The target is a thioredoxin domain-containing protein.

Target sequence: MQIIDATSPEQFQQLLAEHPRVLVDFHKDNCPGCRMLEMSLQRVGAGDAGHGTTLLRVQLEVVGEAFFKGLGLQQTPTLSVFRDGDERARLPGFQSPAQIEAAIGEYLGG

Starting binder sequence: GPDELVKLNPEEERQMSEFMERMARNLERRLRGLPPEPENGDNPVPVDRMSRKDLEELRDMTRRPGELGRRVVELIEEILAQ

Nothing here is measured: the structures are predicted, and each effect on binding is a computational judgement of the modelled interface.

## Mutant 1: D42→N

Binder loop residue D42 forms a salt bridge with target K28 and a hydrogen bond to the backbone of target T76. D42→N comes out behind the starting design in the prediction. N42 holds no steady contact, and its neighbours G41 and N43 lose backbone bonds to the target, suggesting that position 42 anchors the loop.

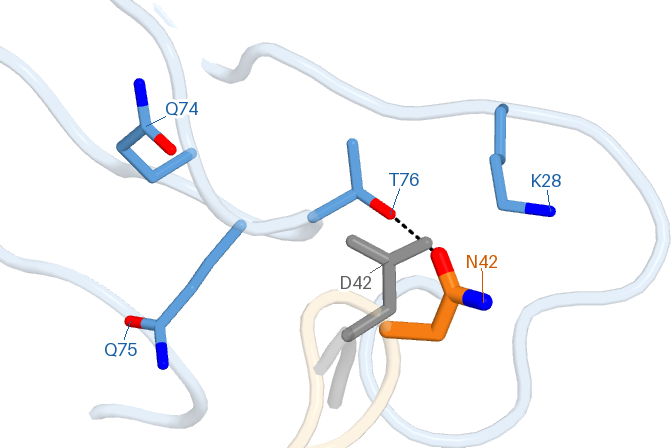
D42→N near target K28, Q75 and T76, with the old side chain gray, the new one orange and target residues blue. Here and below, any dashes link polar atoms that lie close in one sampled model; a bond that most other predictions lack is treated as absent in the text.

## Mutant 2: L58→R

L58→R replaces a leucine in binder helix 2 that rests against target F94. This mutant is expected to be a much weaker binder, and it cannot be placed with confidence. A long, charged side chain probably suits this hydrophobic patch poorly.

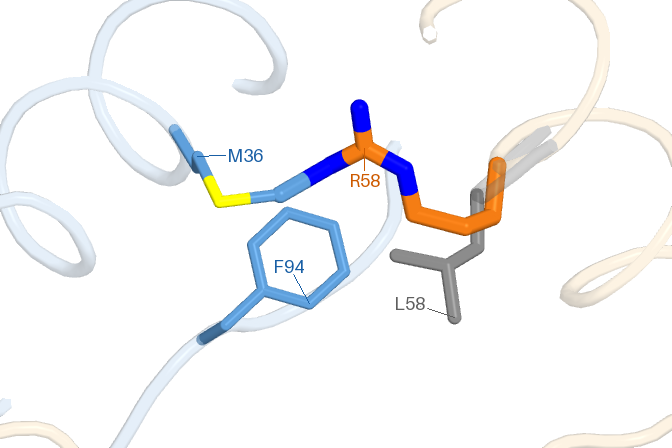
L58→R with target M36 and F94.

## Mutant 3: N40→E/M61→Q

Binder loop residue N40 has no steady partner, while M61 in helix 2 touches target M36, M39, S40, F94 and P97. The pair comes out ahead in the prediction and becomes the running best. E40 only grazes target Q75. Q61 stays against target M39 and F94 and hydrogen-bonds to S40 and the M36 backbone. Those bonds may explain the gain, though neither swap is tested alone.

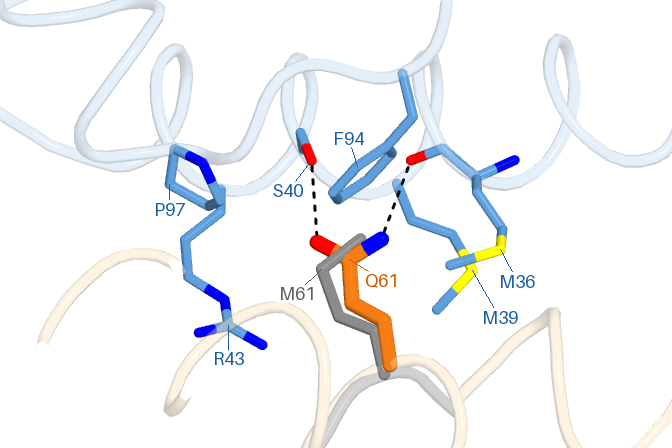
M61→Q among target M36, M39, S40, F94 and P97.

## Mutant 4: D42→E

D42→E lengthens the binder loop's acidic link to target K28 and T76. The prediction puts it behind the running best. E42 keeps the salt bridge but loses T76, so charge alone seems insufficient without a shape that fits both partners.

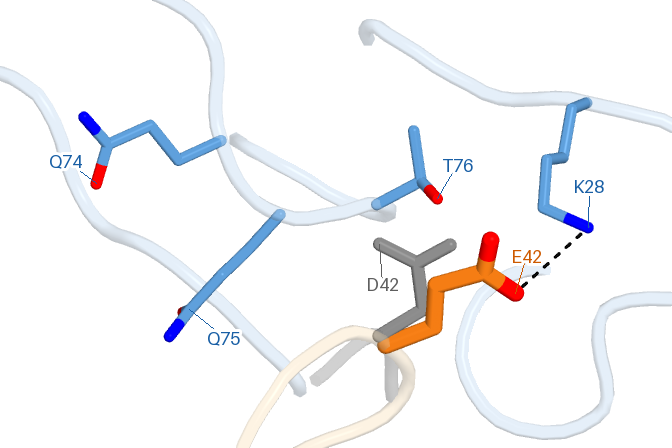
D42→E beside target K28, Q75 and T76.

## Mutant 5: N43→H/K53→R

Binder loop residue N43 sits against target P32 and G33 and bonds to the G33 and T76 backbones; K53 in binder helix 2 touches target A98. A much weaker binder is expected. H43 trades P32 and G33 for target C31 while still bonding to T76, and R53 adds a salt bridge to target E101. Losing the G33 bond may outweigh these additions, but the two effects cannot be separated.

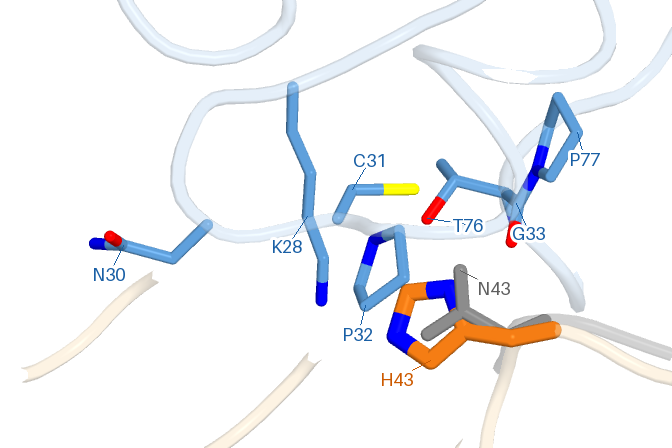
N43→H near target C31, P32, G33 and T76.

## Mutant 6: E39→P

In the running best, the backbone of binder loop residue E39 hydrogen-bonds to target Q75. E39→P comes out behind in the prediction. P39 has no lasting contact, and binder G41 also loses its bond to Q75. Proline, rigid and lacking a backbone NH, likely disturbs this stretch.

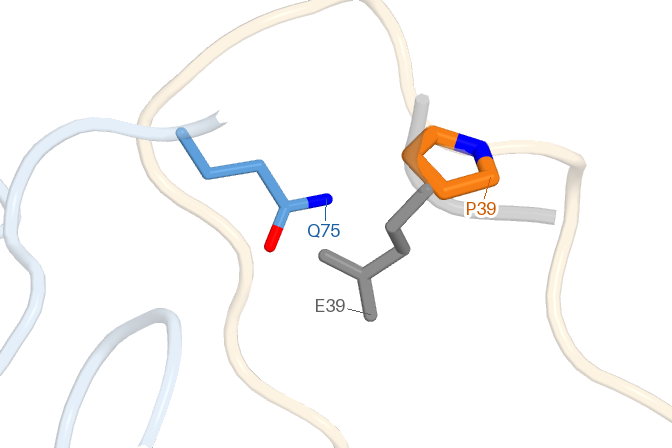
E39→P with target Q75.

## Mutant 7: E39→D/N43→L

Both swaps fall in the binder loop, where E39 bonds to target Q75 and N43 engages target P32, G33 and T76. The mutant lands far behind in the prediction. No reliable bound arrangement emerges, so contacts cannot apportion the loss, though leucine's side chain cannot reproduce the bond to G33.

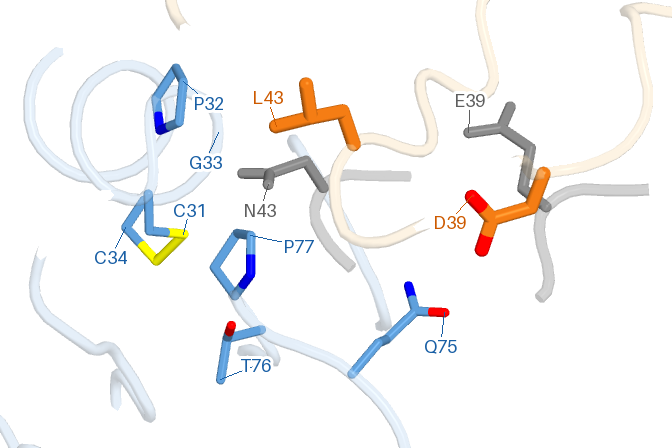
E39→D/N43→L near target P32, G33, Q75 and T76.

## Mutant 8: Q15→N/N43→L

Q15 in binder helix 1 touches target N30 and P32, and binder N43 holds the loop to target P32, G33 and T76. Swapping both is expected to give a far weaker binder. The binder shifts: N15 retains only P32, L43 moves to target Q75, P92 and G93, and binder D42 loses its T76 bond. The missing amide at 43 is a plausible cause, although Q15→N may contribute.

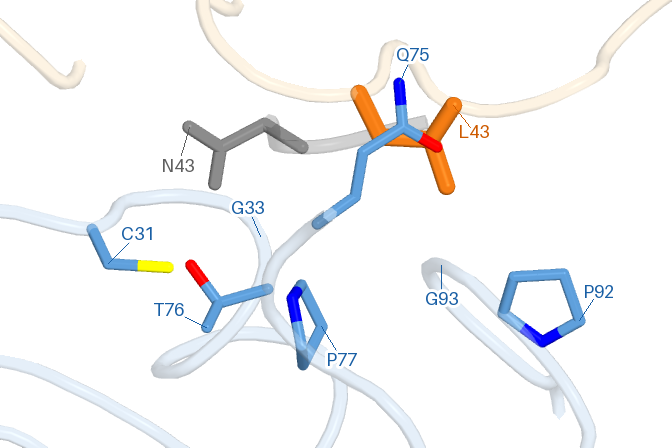
N43→L with target G33, Q75, P92 and G93.

## Mutant 9: D3→M/K53→W

D3, near the binder's N-terminus, brushes target R35 and M39; binder K53 meets target A98. This pair comes out well behind in the prediction. M3 reaches target M36, while W53 finds no steady partner. Binder E57 gains a salt bridge to target R43 but loses its bonds to target S96 and A98, which may mean helix 2 sits less well.

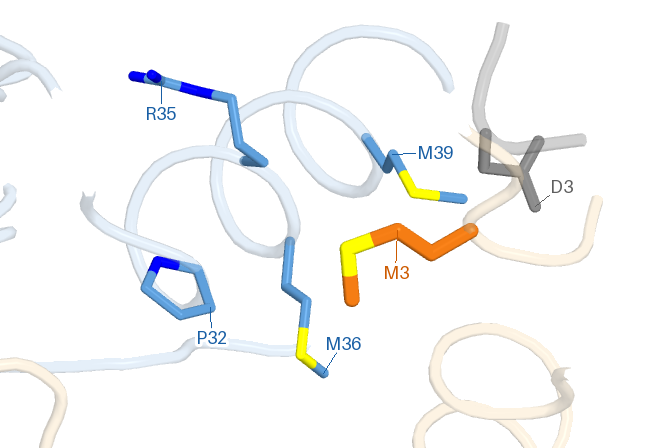
D3→M near target R35, M36 and M39.

## Mutant 10: E12→N/D54→H

E12 in binder helix 1 now only skims target N30, whereas D54 in helix 2 bonds to target S96 and touches Q99. The prediction leaves this mutant far behind, with its placement uncertain. Histidine may fit poorly beside S96, but neither swap is isolated.

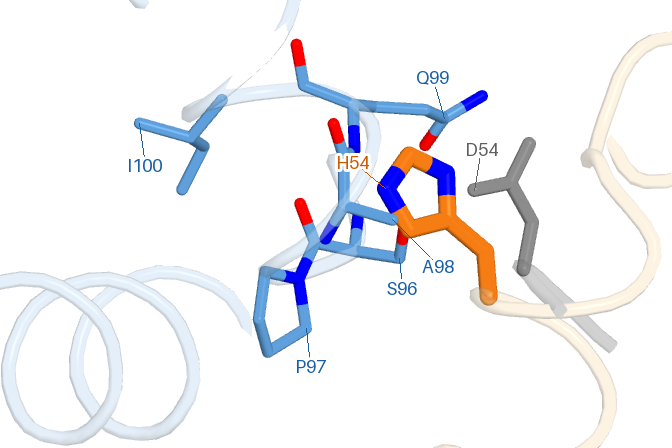
D54→H near target S96 and Q99, with the mutant laid onto the earlier design's pose.

## Mutant 11: D42→S

D42→S shortens the binder side chain that spans target K28 and T76. It is expected to be a much weaker binder. S42 touches only target Q75, and binder N43 lets go of target G33. Serine is probably too short to hold the loop in place.

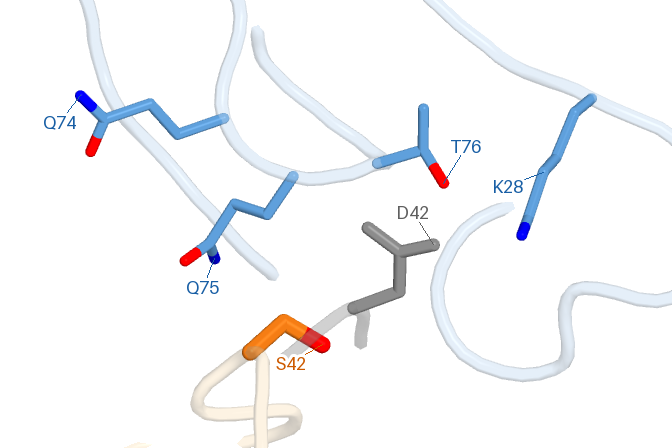
D42→S beside target K28, Q75 and T76.

## Mutant 12: V6→Y/D42→N

V6, in the binder's N-terminal loop, lightly touches target R35, and binder D42 holds target K28 and T76. Together the swaps come out behind in the prediction. Y6 makes no stable contact, and N42 merely brushes target Q75 and T76. The resemblance to D42→N alone points to the lost loop anchor.

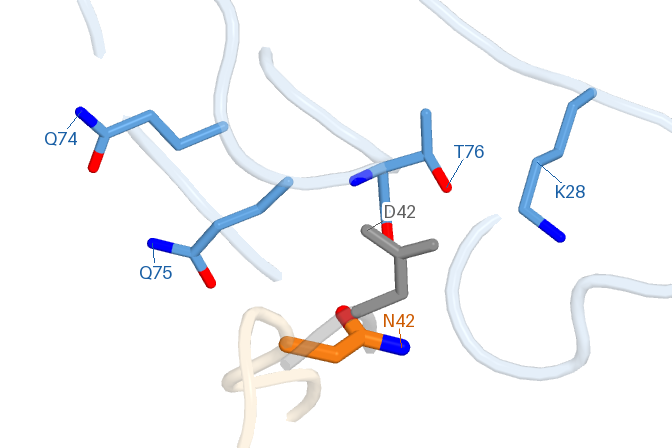
D42→N with target K28, Q75 and T76.

## Mutant 13: P44→L

Binder loop residue P44 lies against target Q75, P92 and G93 and shares a backbone hydrogen bond with F94. P44→L is expected to be a stronger binder and is carried forward. L44 keeps the Q75 contact and the F94 bond, and binder D54 gains a bond to target Q99, though several other contacts disappear. The contacts offer no clear explanation; releasing proline's constraint may let the loop settle better.

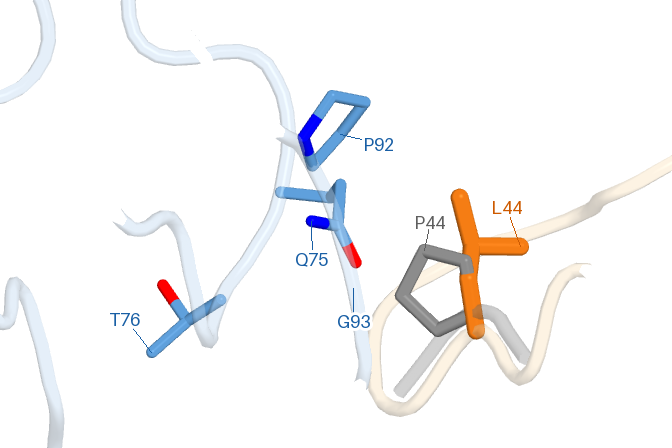
P44→L among target Q75, P92 and G93.

## Mutant 14: D42→H/D54→A

Binder D42 links target K28 and T76, while binder D54 bonds to target S96 and Q99. The mutant comes out about level in the prediction, and the running best stands. H42 lacks the salt bridge but still touches K28 and hydrogen-bonds to T76; A54 keeps only a contact with Q99. Histidine seems able to cover much of aspartate's role at 42, though gains and losses may cancel.

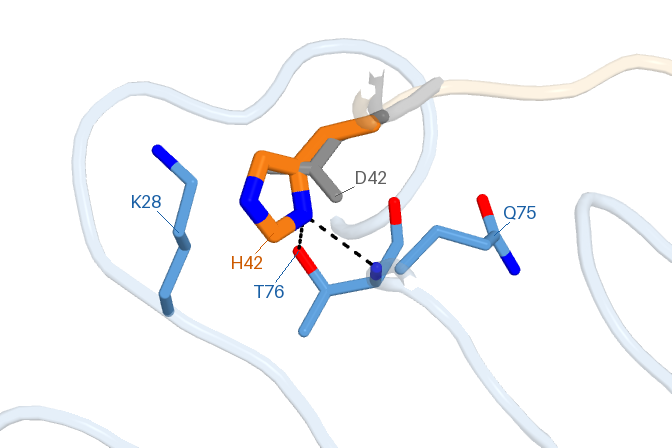
D42→H beside target K28, Q75 and T76.

## Mutant 15: P65→F

P65 in binder helix 2 has no steady contact with the target. The prediction puts P65→F ahead, making it the running best. F65 lies against target R35, M36 and M39, and binder R64 now also meets M39. The ring likely extends the interface over these hydrophobic methionines, and removing proline may help the helix.

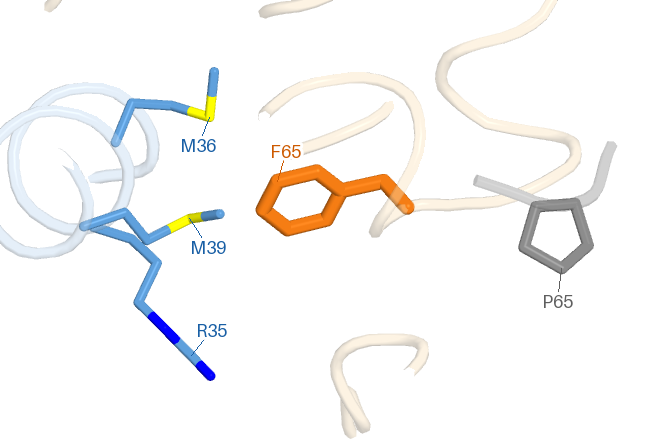
P65→F near target R35, M36 and M39, with the old binder laid onto the new pose.

## Mutant 16: M16→E/V45→D

M16 in binder helix 1 covers target P32, and V45 in the binder loop leans on target F94. A far weaker binder is expected, and no trustworthy placement emerges. Both swaps put charge against nonpolar surface, so either or both could be responsible.

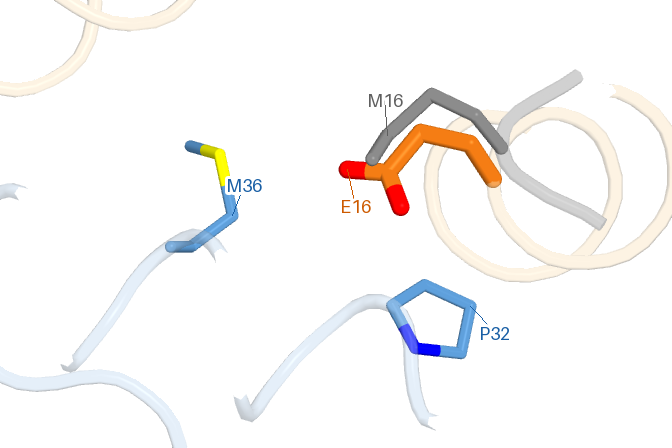
M16→E with target P32 and M36.

## Mutant 17: M50→D

Binder loop residue M50 also rests on target F94. M50→D comes out far behind in the prediction. D50 has no stable partner, and binder V45 and L44 lose their hold on F94 too. A short, charged side chain probably unravels the hydrophobic cluster around that ring.

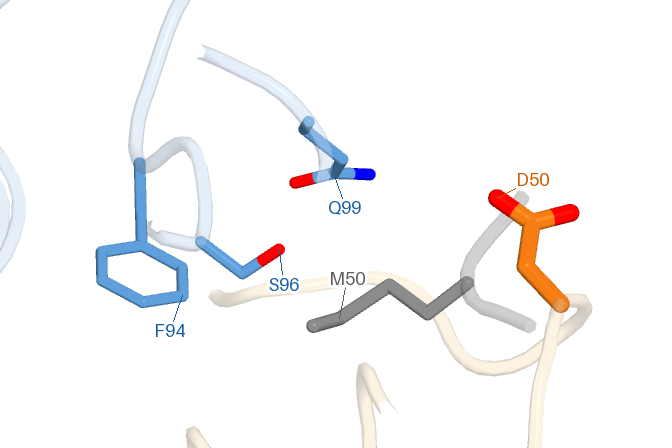
M50→D near target F94, S96 and Q99.

## Mutant 18: K7→Q

K7, in the binder's N-terminal loop, makes only glancing contact with target R35. K7→Q is expected to bind about as well as the running best and is not kept. Q7 stays just as marginal, and although binder D42 adds a bond to target T76, position 7 seems to matter little.

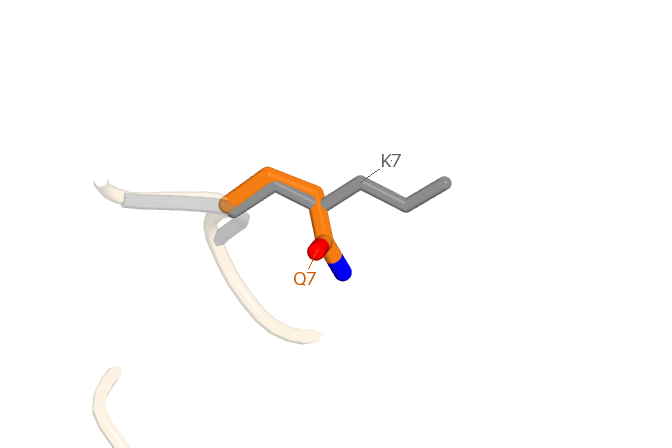
K7→Q, with no target residue close enough to draw.

## What the predictions favor

The best design carries N40→E/P44→L/M61→Q/P65→F. It comes out far ahead of the start in the prediction, with a confidently modelled interface.

Final binder sequence: GPDELVKLNPEEERQMSEFMERMARNLERRLRGLPPEPEEGDNLVPVDRMSRKDLEELRDQTRRFGELGRRVVELIEEILAQ

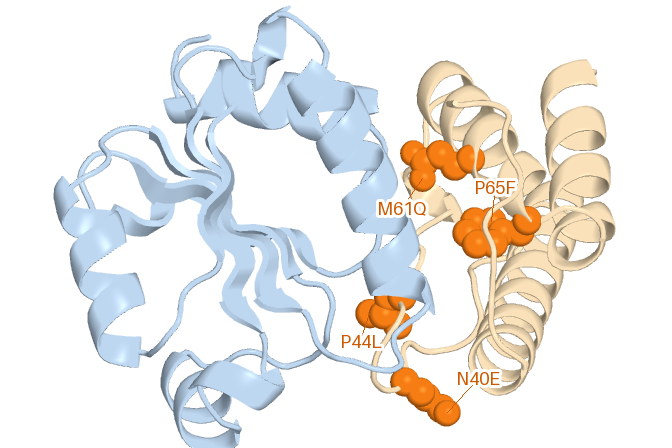
The final complex, with the target pale blue, the binder pale orange and side chains that differ from the start as orange spheres.

The predictions favor a binder loop held by closely fitted polar contacts. Position 42 needs to reach both target K28 and T76: aspartate does, and histidine appears to in one paired swap, while asparagine, glutamate and serine fall behind. Asparagine suits binder position 43, where it bonds to target G33; every mutant replacing it falls far behind, though each carries a second swap. Leucine is preferred to proline at binder position 44, keeping the backbone bond to target F94, and proline is best avoided at binder position 39.

Around target F94, the predictions favor hydrophobic side chains at binder positions 45, 50 and 58. Charged swaps are strongly disfavored at 50 and 58, and possibly at 45 and at binder M16, which joins Q15 and F19 in covering target P32.

Along binder helix 2, the favored design uses D54 and E57 to bond to target S96, although D54→A is tolerated alongside D42→H. Binder Q61, introduced together with E40, supplies hydrogen bonds to target S40 and the M36 backbone, and an aromatic ring at binder position 65 covers target R35, M36 and M39.